The site on this DUF7793 domain-containing protein, from Zunongwangia, posed a mixed chemical problem. Its helices displayed leucine, valine and tyrosine side chains among charged aspartates and an arginine, while a neighboring strand and loop offered backbone groups for hydrogen bonding. A binder had to cover the nonpolar surface without leaving the polar groups short of partners.

The target sequence, possibly a single domain of the protein: MSIRDGILYITYKPIPELDLRAAKKIVAGRLIFQRHQSYPILCRIQHLKNISDQALDHFATKGSLMTSAVAILTNNDYDQSLALLFRDVHHPQVPVKLFKSELNALAFLQDYK

The starting design, a 67-residue minibinder: NEEEEEFSPEEVRRKLAALPPELRRLFARYYRKYRRRYGAPGESDAAVMSRALRRFLRALRREDDDQ

This is the structural model for those sequences.
Amino acid sequence: MSIRDGILYITYKPIPELDLRAAKKIVAGRLIFQRHQSYPILCRIQHLKNISDQALDHFATKGSLMTSAVAILTNNDYDQSLALLFRDVHHPQVPVKLFKSELNALAFLQDYK
Amino acid sequence: NEEEEEFSPEEVRRKLAALPPELRRLFARYYRKYRRRYGAPGESDAAVMSRALRRFLRALRREDDDQ
């Protein structure tokens, strides 16, 4: 997790199960890292199997704290479908768009710095 | 309009069967929530599933949202 040019970069690596408890820890850690600053987020997903609906709801609600927009970057069909599930049916509280191109994702996020 | 290009029940079955099993299971999660949130009163289950499947498959084909 890093910040460059006013954008927060996060990569979600493969984990056995991403449940509500794990989602709470991830969001809490991000908020501490941000030190009361809101950022647009570039979120790279790498094989997020077994993420629960409760975890997705947590990311959509509390995960939107200190966030101006989210670009979700994927490179396979499973992660793309998971990102669609998050955007379409969990209703994140900030603008969320899906990308396969990092350059296009960064271009979107520029408007939210 | 997506209703103009509705998948027949046979097309839906064929397209779902062509998906890898893990994508089919993810579509089932997507469809259950999609139907609850976006299904209209009186709309047939077949119409809702066709609309949901079209959006799901379109997302797999697209490079980026801003196209």

All structures here were computed, and every effect reflects how a predicted interface was rated, not a measurement.

The starting binder laid its second helix across the target's Tyr78, Leu82, Leu85 and Val89. Its third helix met the target's Gln80, Ser81 and Leu84, and its acidic tail ran beside target residues Lys97 to Ser101. Each variant carried one or more swaps in the binder and was compared with the baseline, the best design up to that point.

Ser8Thr was predicted to be tolerated, and the baseline stayed as it was. Neither side chain kept contact with the target from this N-terminal loop, so the added methyl group had nothing to engage.

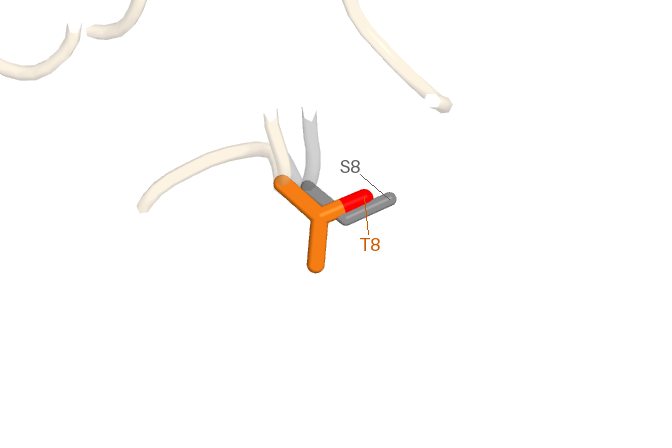
Ser8Thr, with no target residue near enough to draw; close-ups show the old side chain in gray, the new in orange and target residues in blue. In every panel, a dashed line is a polar contact in that particular model; the text goes by what most predictions agree on, which may be fewer bonds.

Glu4Asp/Glu6Val/Glu63Gly outperformed the baseline in silico and replaced it. Positions 4 and 6 stayed clear of the target. Glu63 had made a backbone-to-backbone hydrogen bond with the target's Lys100, whereas Gly63 only grazed its Gln80 and Leu98. Binder Leu60 took up a backbone hydrogen bond to that lysine and reached the target's Ser81, and binder Arg29 reached the target's Leu85. Binder Asp64 lost its hydrogen bonds to the target's Lys100, Ser101 and Asn104. Glycine's flexibility may have let the tail resettle, but no swap could be credited alone.

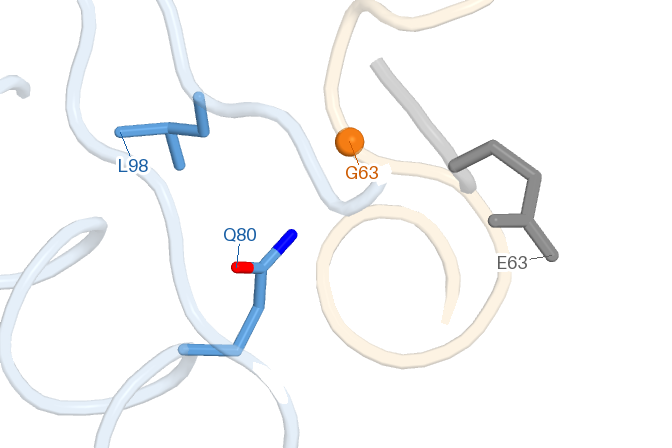
Glu63Gly beside target Gln80 and Leu98, with the old binder laid onto the new pose.

Tyr38Gln was predicted to destabilize the complex and was dropped. From the second helix, the tyrosine had hydrogen-bonded to the backbone of the target's Asp88; glutamine merely brushed that residue and His91. Other contacts shifted too, with binder Arg55 no longer resting against the target's Asp88. The shorter, more flexible side chain probably could not place a donor where the ring had.

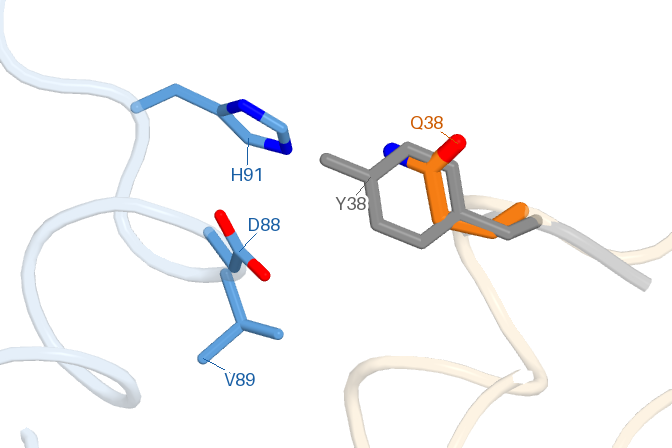
Tyr38Gln with target Asp88, Val89 and His91.

Leu26Val was predicted to be advantageous and joined the baseline. Both side chains sat against the target's Tyr78, Ser81 and Leu82, and binder Arg37 lost touch with the target's Val89, so the contacts did not explain the gain. A smaller residue may have let the second helix seat more comfortably on this largely nonpolar patch.

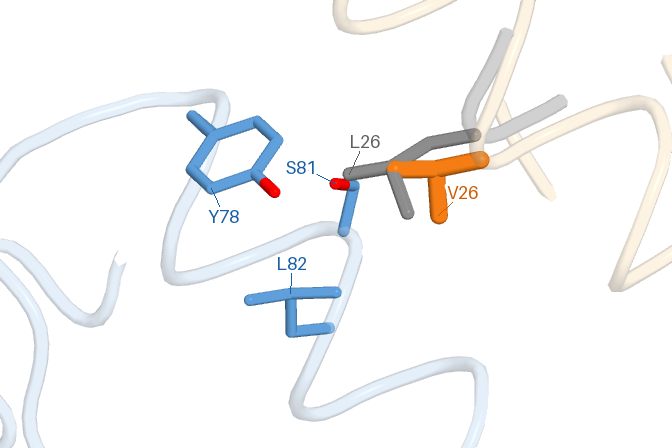
Leu26Val with target Tyr78, Ser81 and Leu82.

Gly63Leu underperformed in silico, so glycine stayed. Leucine only skimmed the target's Gln80, while its neighbors gave up interactions: binder Leu60 lost its backbone hydrogen bond to the target's Lys100, and binder Asp64 lost a salt bridge to the target's Arg87 and contact with its Lys97. This suggested that glycine allowed a tail conformation less accessible to larger residues.

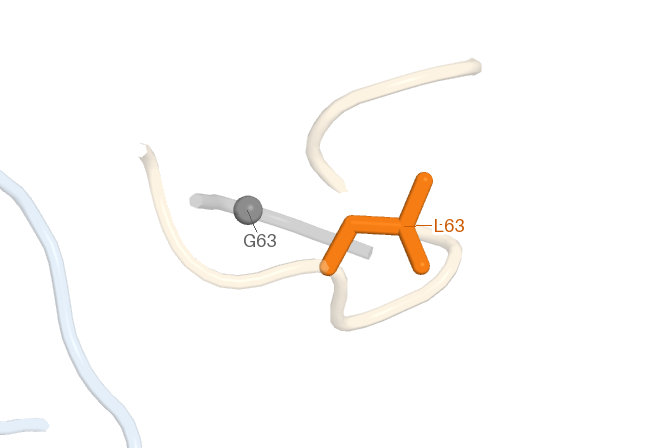
Gly63Leu, with the old binder laid onto the new pose and no target residue near enough to draw.

Leu60Lys was predicted to be damaging and was not kept. From the third helix, leucine had covered the target's Asp77, Gln80 and Ser81. Lysine formed a salt bridge with that aspartate and kept the backbone hydrogen bond, but left the other two residues; binder Arg32 also lost its salt bridge to the target's Asp53. The new ion pair apparently did not repay the lost packing.

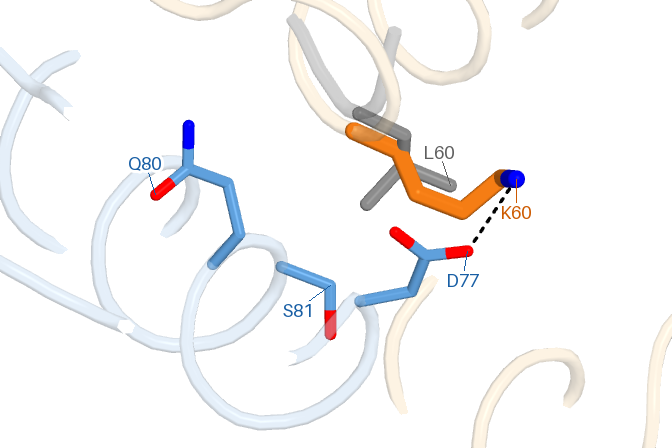
Leu60Lys with target Asp77, Gln80 and Ser81.

With Ala59Gly, the complex was predicted to be more stable, and this variant became the baseline. Glycine kept the backbone hydrogen bond to the target's Gln80 but gave up alanine's contact with its Leu84, while binder Tyr34 gained contact with the target's Val89. Glycine usually weakens a helix, so the benefit may have come from a closer approach once the methyl group was gone.

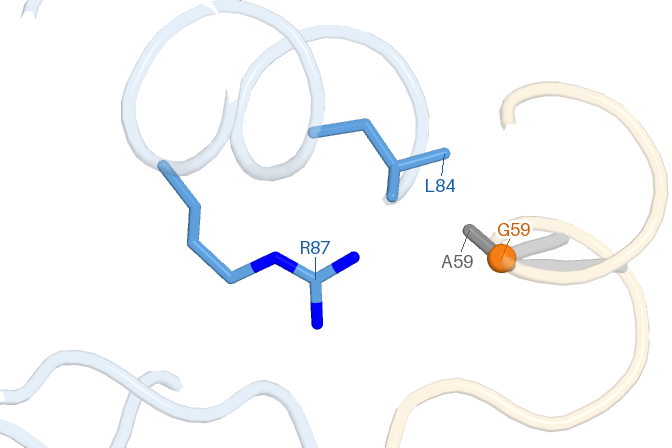
Ala59Gly with target Leu84 and Arg87.

Tyr34Phe made no appreciable difference in silico and was not adopted. Either ring leaned on the target's Val89, suggesting that the hydroxyl was dispensable. Binder Tyr38 picked up contact with the target's His91, as it did in several other neutral variants.

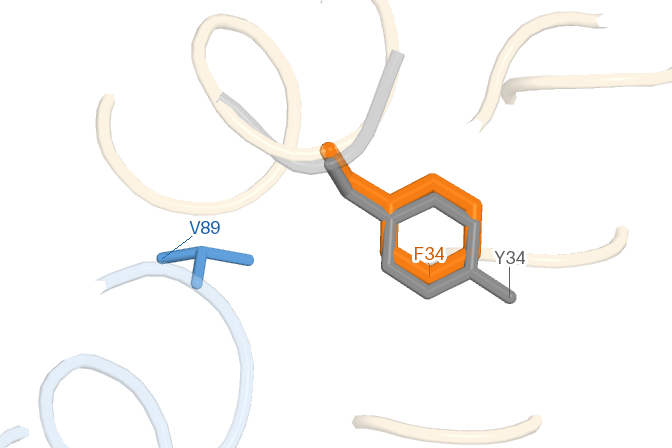
Tyr34Phe with target Val89.

Arg36Lys was predicted to be tolerated, leaving the baseline in place. This second-helix position kept its positive charge, and neither residue engaged the target.

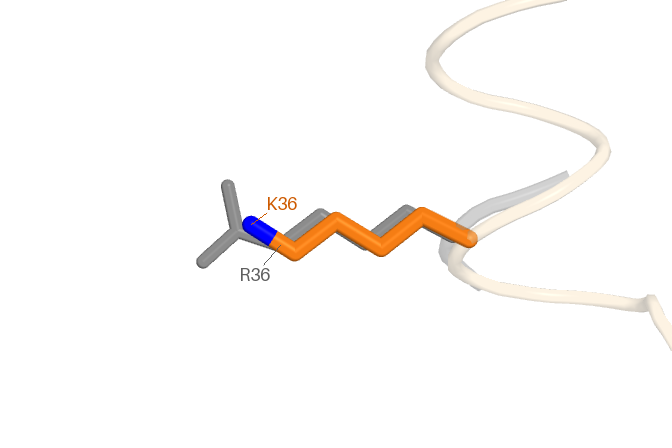
Arg36Lys, with no target residue close enough to show.

For Phe7Tyr, the prediction was essentially unchanged, and phenylalanine was retained. Both rings lay in the N-terminal loop, where the added hydroxyl found no partner on the target.

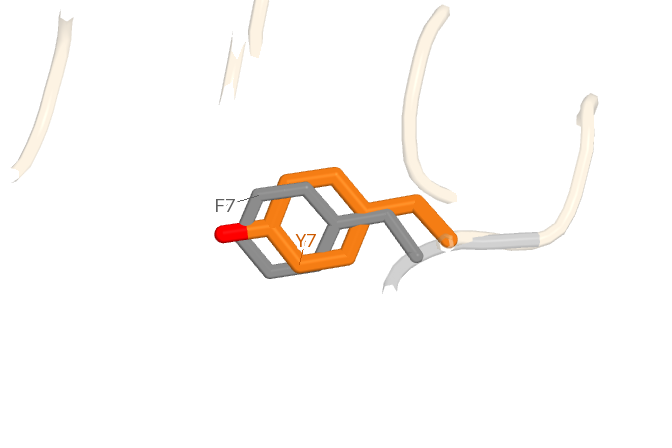
Phe7Tyr, with no target residue within drawing range.

Tyr31Asn performed on a par with the baseline in silico and was set aside. Neither residue held on to the target. Binder Tyr38 traded its hydrogen bond to the target's Asp88 for contact with its His91, so that bond alone probably did not account for the value of tyrosine at position 38.

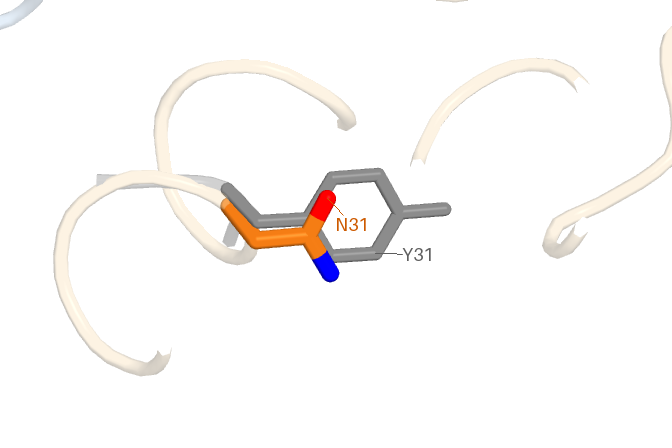
Tyr31Asn, with no target residue near enough to draw.

Val26Phe was predicted to destabilize the complex severely and was discarded. In this baseline, valine nestled among the target's Tyr78, Ser81, Leu82 and Leu85. Phenylalanine kept only the serine and Leu82, and binder Tyr34 came away from the target's Val89. The ring was probably too bulky for the space, consistent with valine having outperformed leucine.

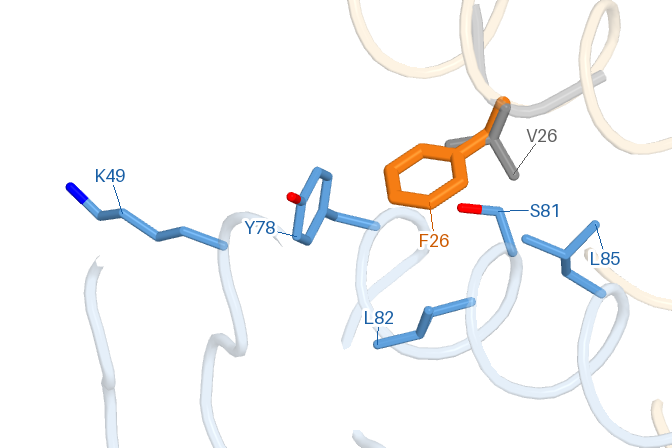
Val26Phe with target Lys49, Tyr78, Ser81, Leu82 and Leu85.

Ser8Thr, repeated on the current baseline, was again predicted to be neutral and was left out. The position still made no lasting contact with the target.

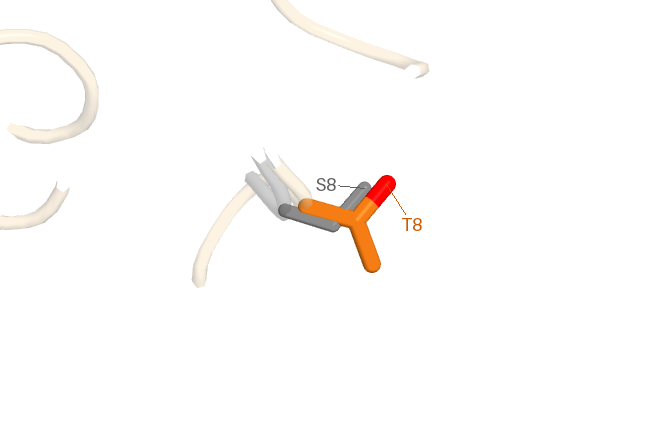
Ser8Thr, with no target residue close enough to show.

Val26Ile/Phe56Leu/Gln67Met underperformed in silico, and none of these swaps was carried forward. Isoleucine lost valine's contact with the target's Leu85. In the third helix, Leu56 still met the target's Leu84 but not its Ser81, which phenylalanine had reached. At the C terminus, methionine lost glutamine's faint contact with the target's Lys97. Poorer packing by either helix was plausible, but the cost could not be assigned to one swap.

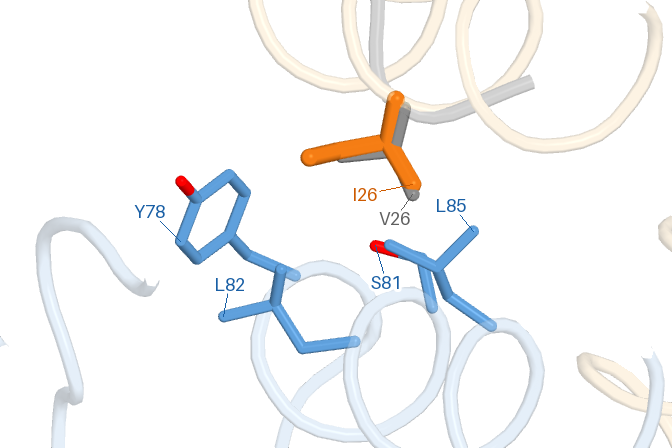
Val26Ile with target Tyr78, Ser81, Leu82 and Leu85.

Ala40Arg had no clear predicted effect, so alanine remained. From the loop after the second helix, even the long, charged side chain found no stable partner on the target.

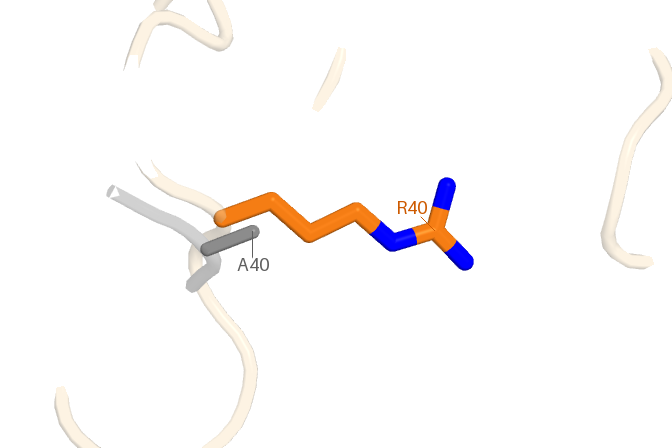
Ala40Arg, with no target residue within drawing range.

Arg29Tyr was predicted to be damaging and was rejected. Arginine had formed a salt bridge with the target's Asp53 and a hydrogen bond to the backbone of its Ile51. Tyrosine kept contact with the target's Leu85 and hydrogen-bonded to the aspartate, but lost the charge pairing and the backbone bond. Binder Lys33 formed its own salt bridge to that aspartate while leaving the target's His90. Arginine's combination of reach, charge and hydrogen-bond donors seemed hard to replace.

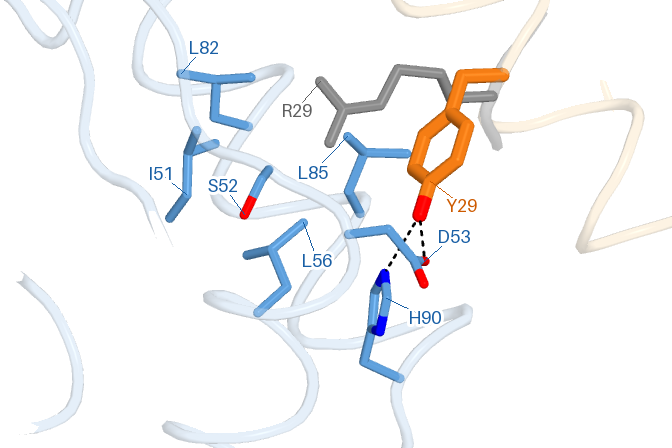
Arg29Tyr with target Ile51, Ser52, Asp53, Leu56, Leu82, Leu85 and His90.

Arg61Gln was predicted to be tolerated, without displacing the baseline. Arginine had used its backbone to hydrogen-bond with the target's Lys100, which glutamine only grazed. That bond at the end of the third helix apparently contributed little.

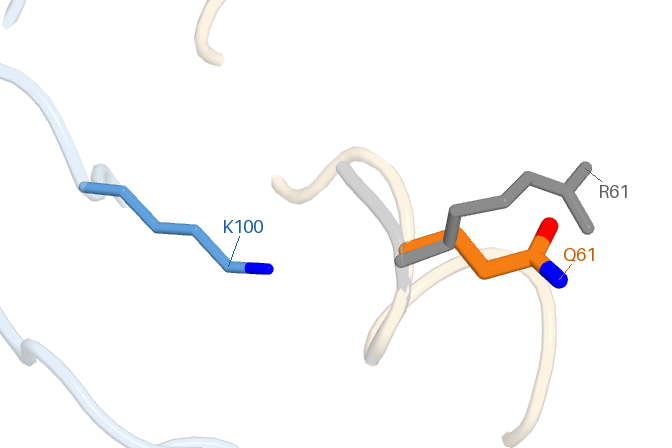
Arg61Gln with target Lys100.

Arg55Lys came out level with the baseline in silico, and arginine stayed. Lysine still lay against the target's Asp88 but lost the salt bridge, and binder Tyr38 again exchanged its hydrogen bond there for contact with the target's His91. Both cations sat close to the target's Arg87, whose like charge may have limited what the salt bridge was worth.

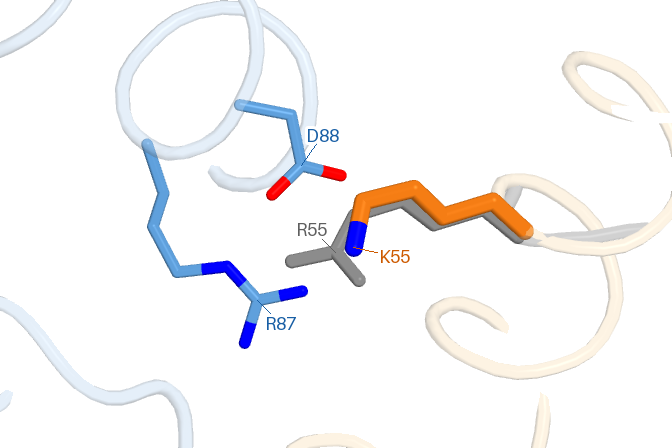
Arg55Lys with target Arg87 and Asp88.

Leu23Val/Tyr30Glu/Arg61Met was predicted to be severely damaging and was abandoned. The variant could not be placed reliably on the target, so its contacts were unknown. In the baseline, Leu23 had rested on the target's Asp77 and Tyr78, and Arg61 had made its backbone bond to the target's Lys100. Tyr30 had covered the target's Leu84, Leu85 and Val89 while hydrogen-bonding to its Asp88. Putting a carboxylate among nonpolar residues and beside an aspartate was a likely cause, although no variant isolated it.

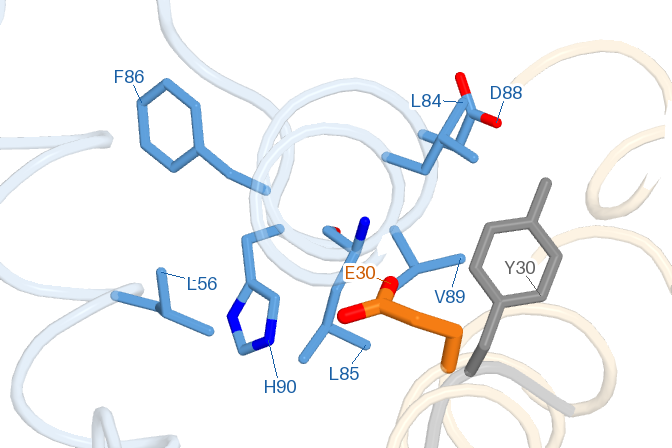
Tyr30Glu, laid onto the earlier design's pose, with target Leu56, Leu84, Leu85, Phe86, Asp88, Val89 and His90.

The best design overall carried Glu4Asp/Glu6Val/Leu26Val/Ala59Gly/Glu63Gly. It far outperformed the start in silico, and its interface was predicted with confidence.

Its sequence: NEEDEVFSPEEVRRKLAALPPELRRVFARYYRKYRRRYGAPGESDAAVMSRALRRFLRGLRRGDDDQ

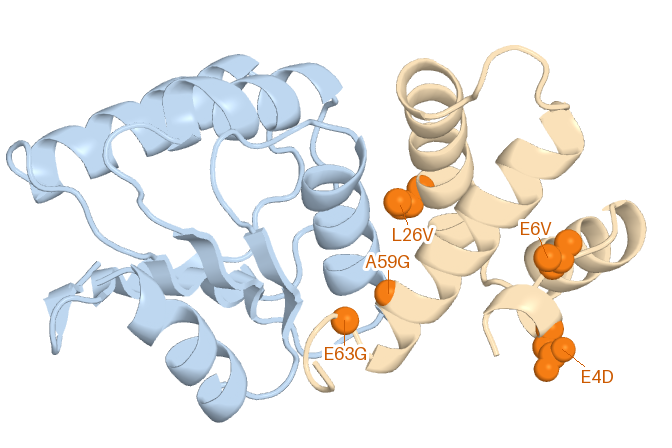
The final complex, with the target in pale blue, the binder in pale orange and side chains that differ from the start as orange spheres.

The predictions favored a close fit over added bulk. On the second helix, they favored a small valine at 26 against the target's Tyr78, Leu82 and Leu85, arginine at 29 for its Asp53 and Ile51 backbone, and tyrosine at 38 near its Asp88. Either aromatic tried at 34 suited the target's Val89. Further along, they favored glycine at 59 and 63 and leucine at 60, with the tail lying along the target's strand. Leu23, Tyr30 and Phe56 made central contacts and looked worth keeping, though each was changed only alongside other swaps. Binder positions 7, 8, 31, 36, 40, 55 and 61 accepted the replacements tried. The changes to avoid, by these predictions, were a large ring at 26, loss of the arginine at 29, glutamine at 38, leucine at 63, and trading the packing at 60 for a salt bridge.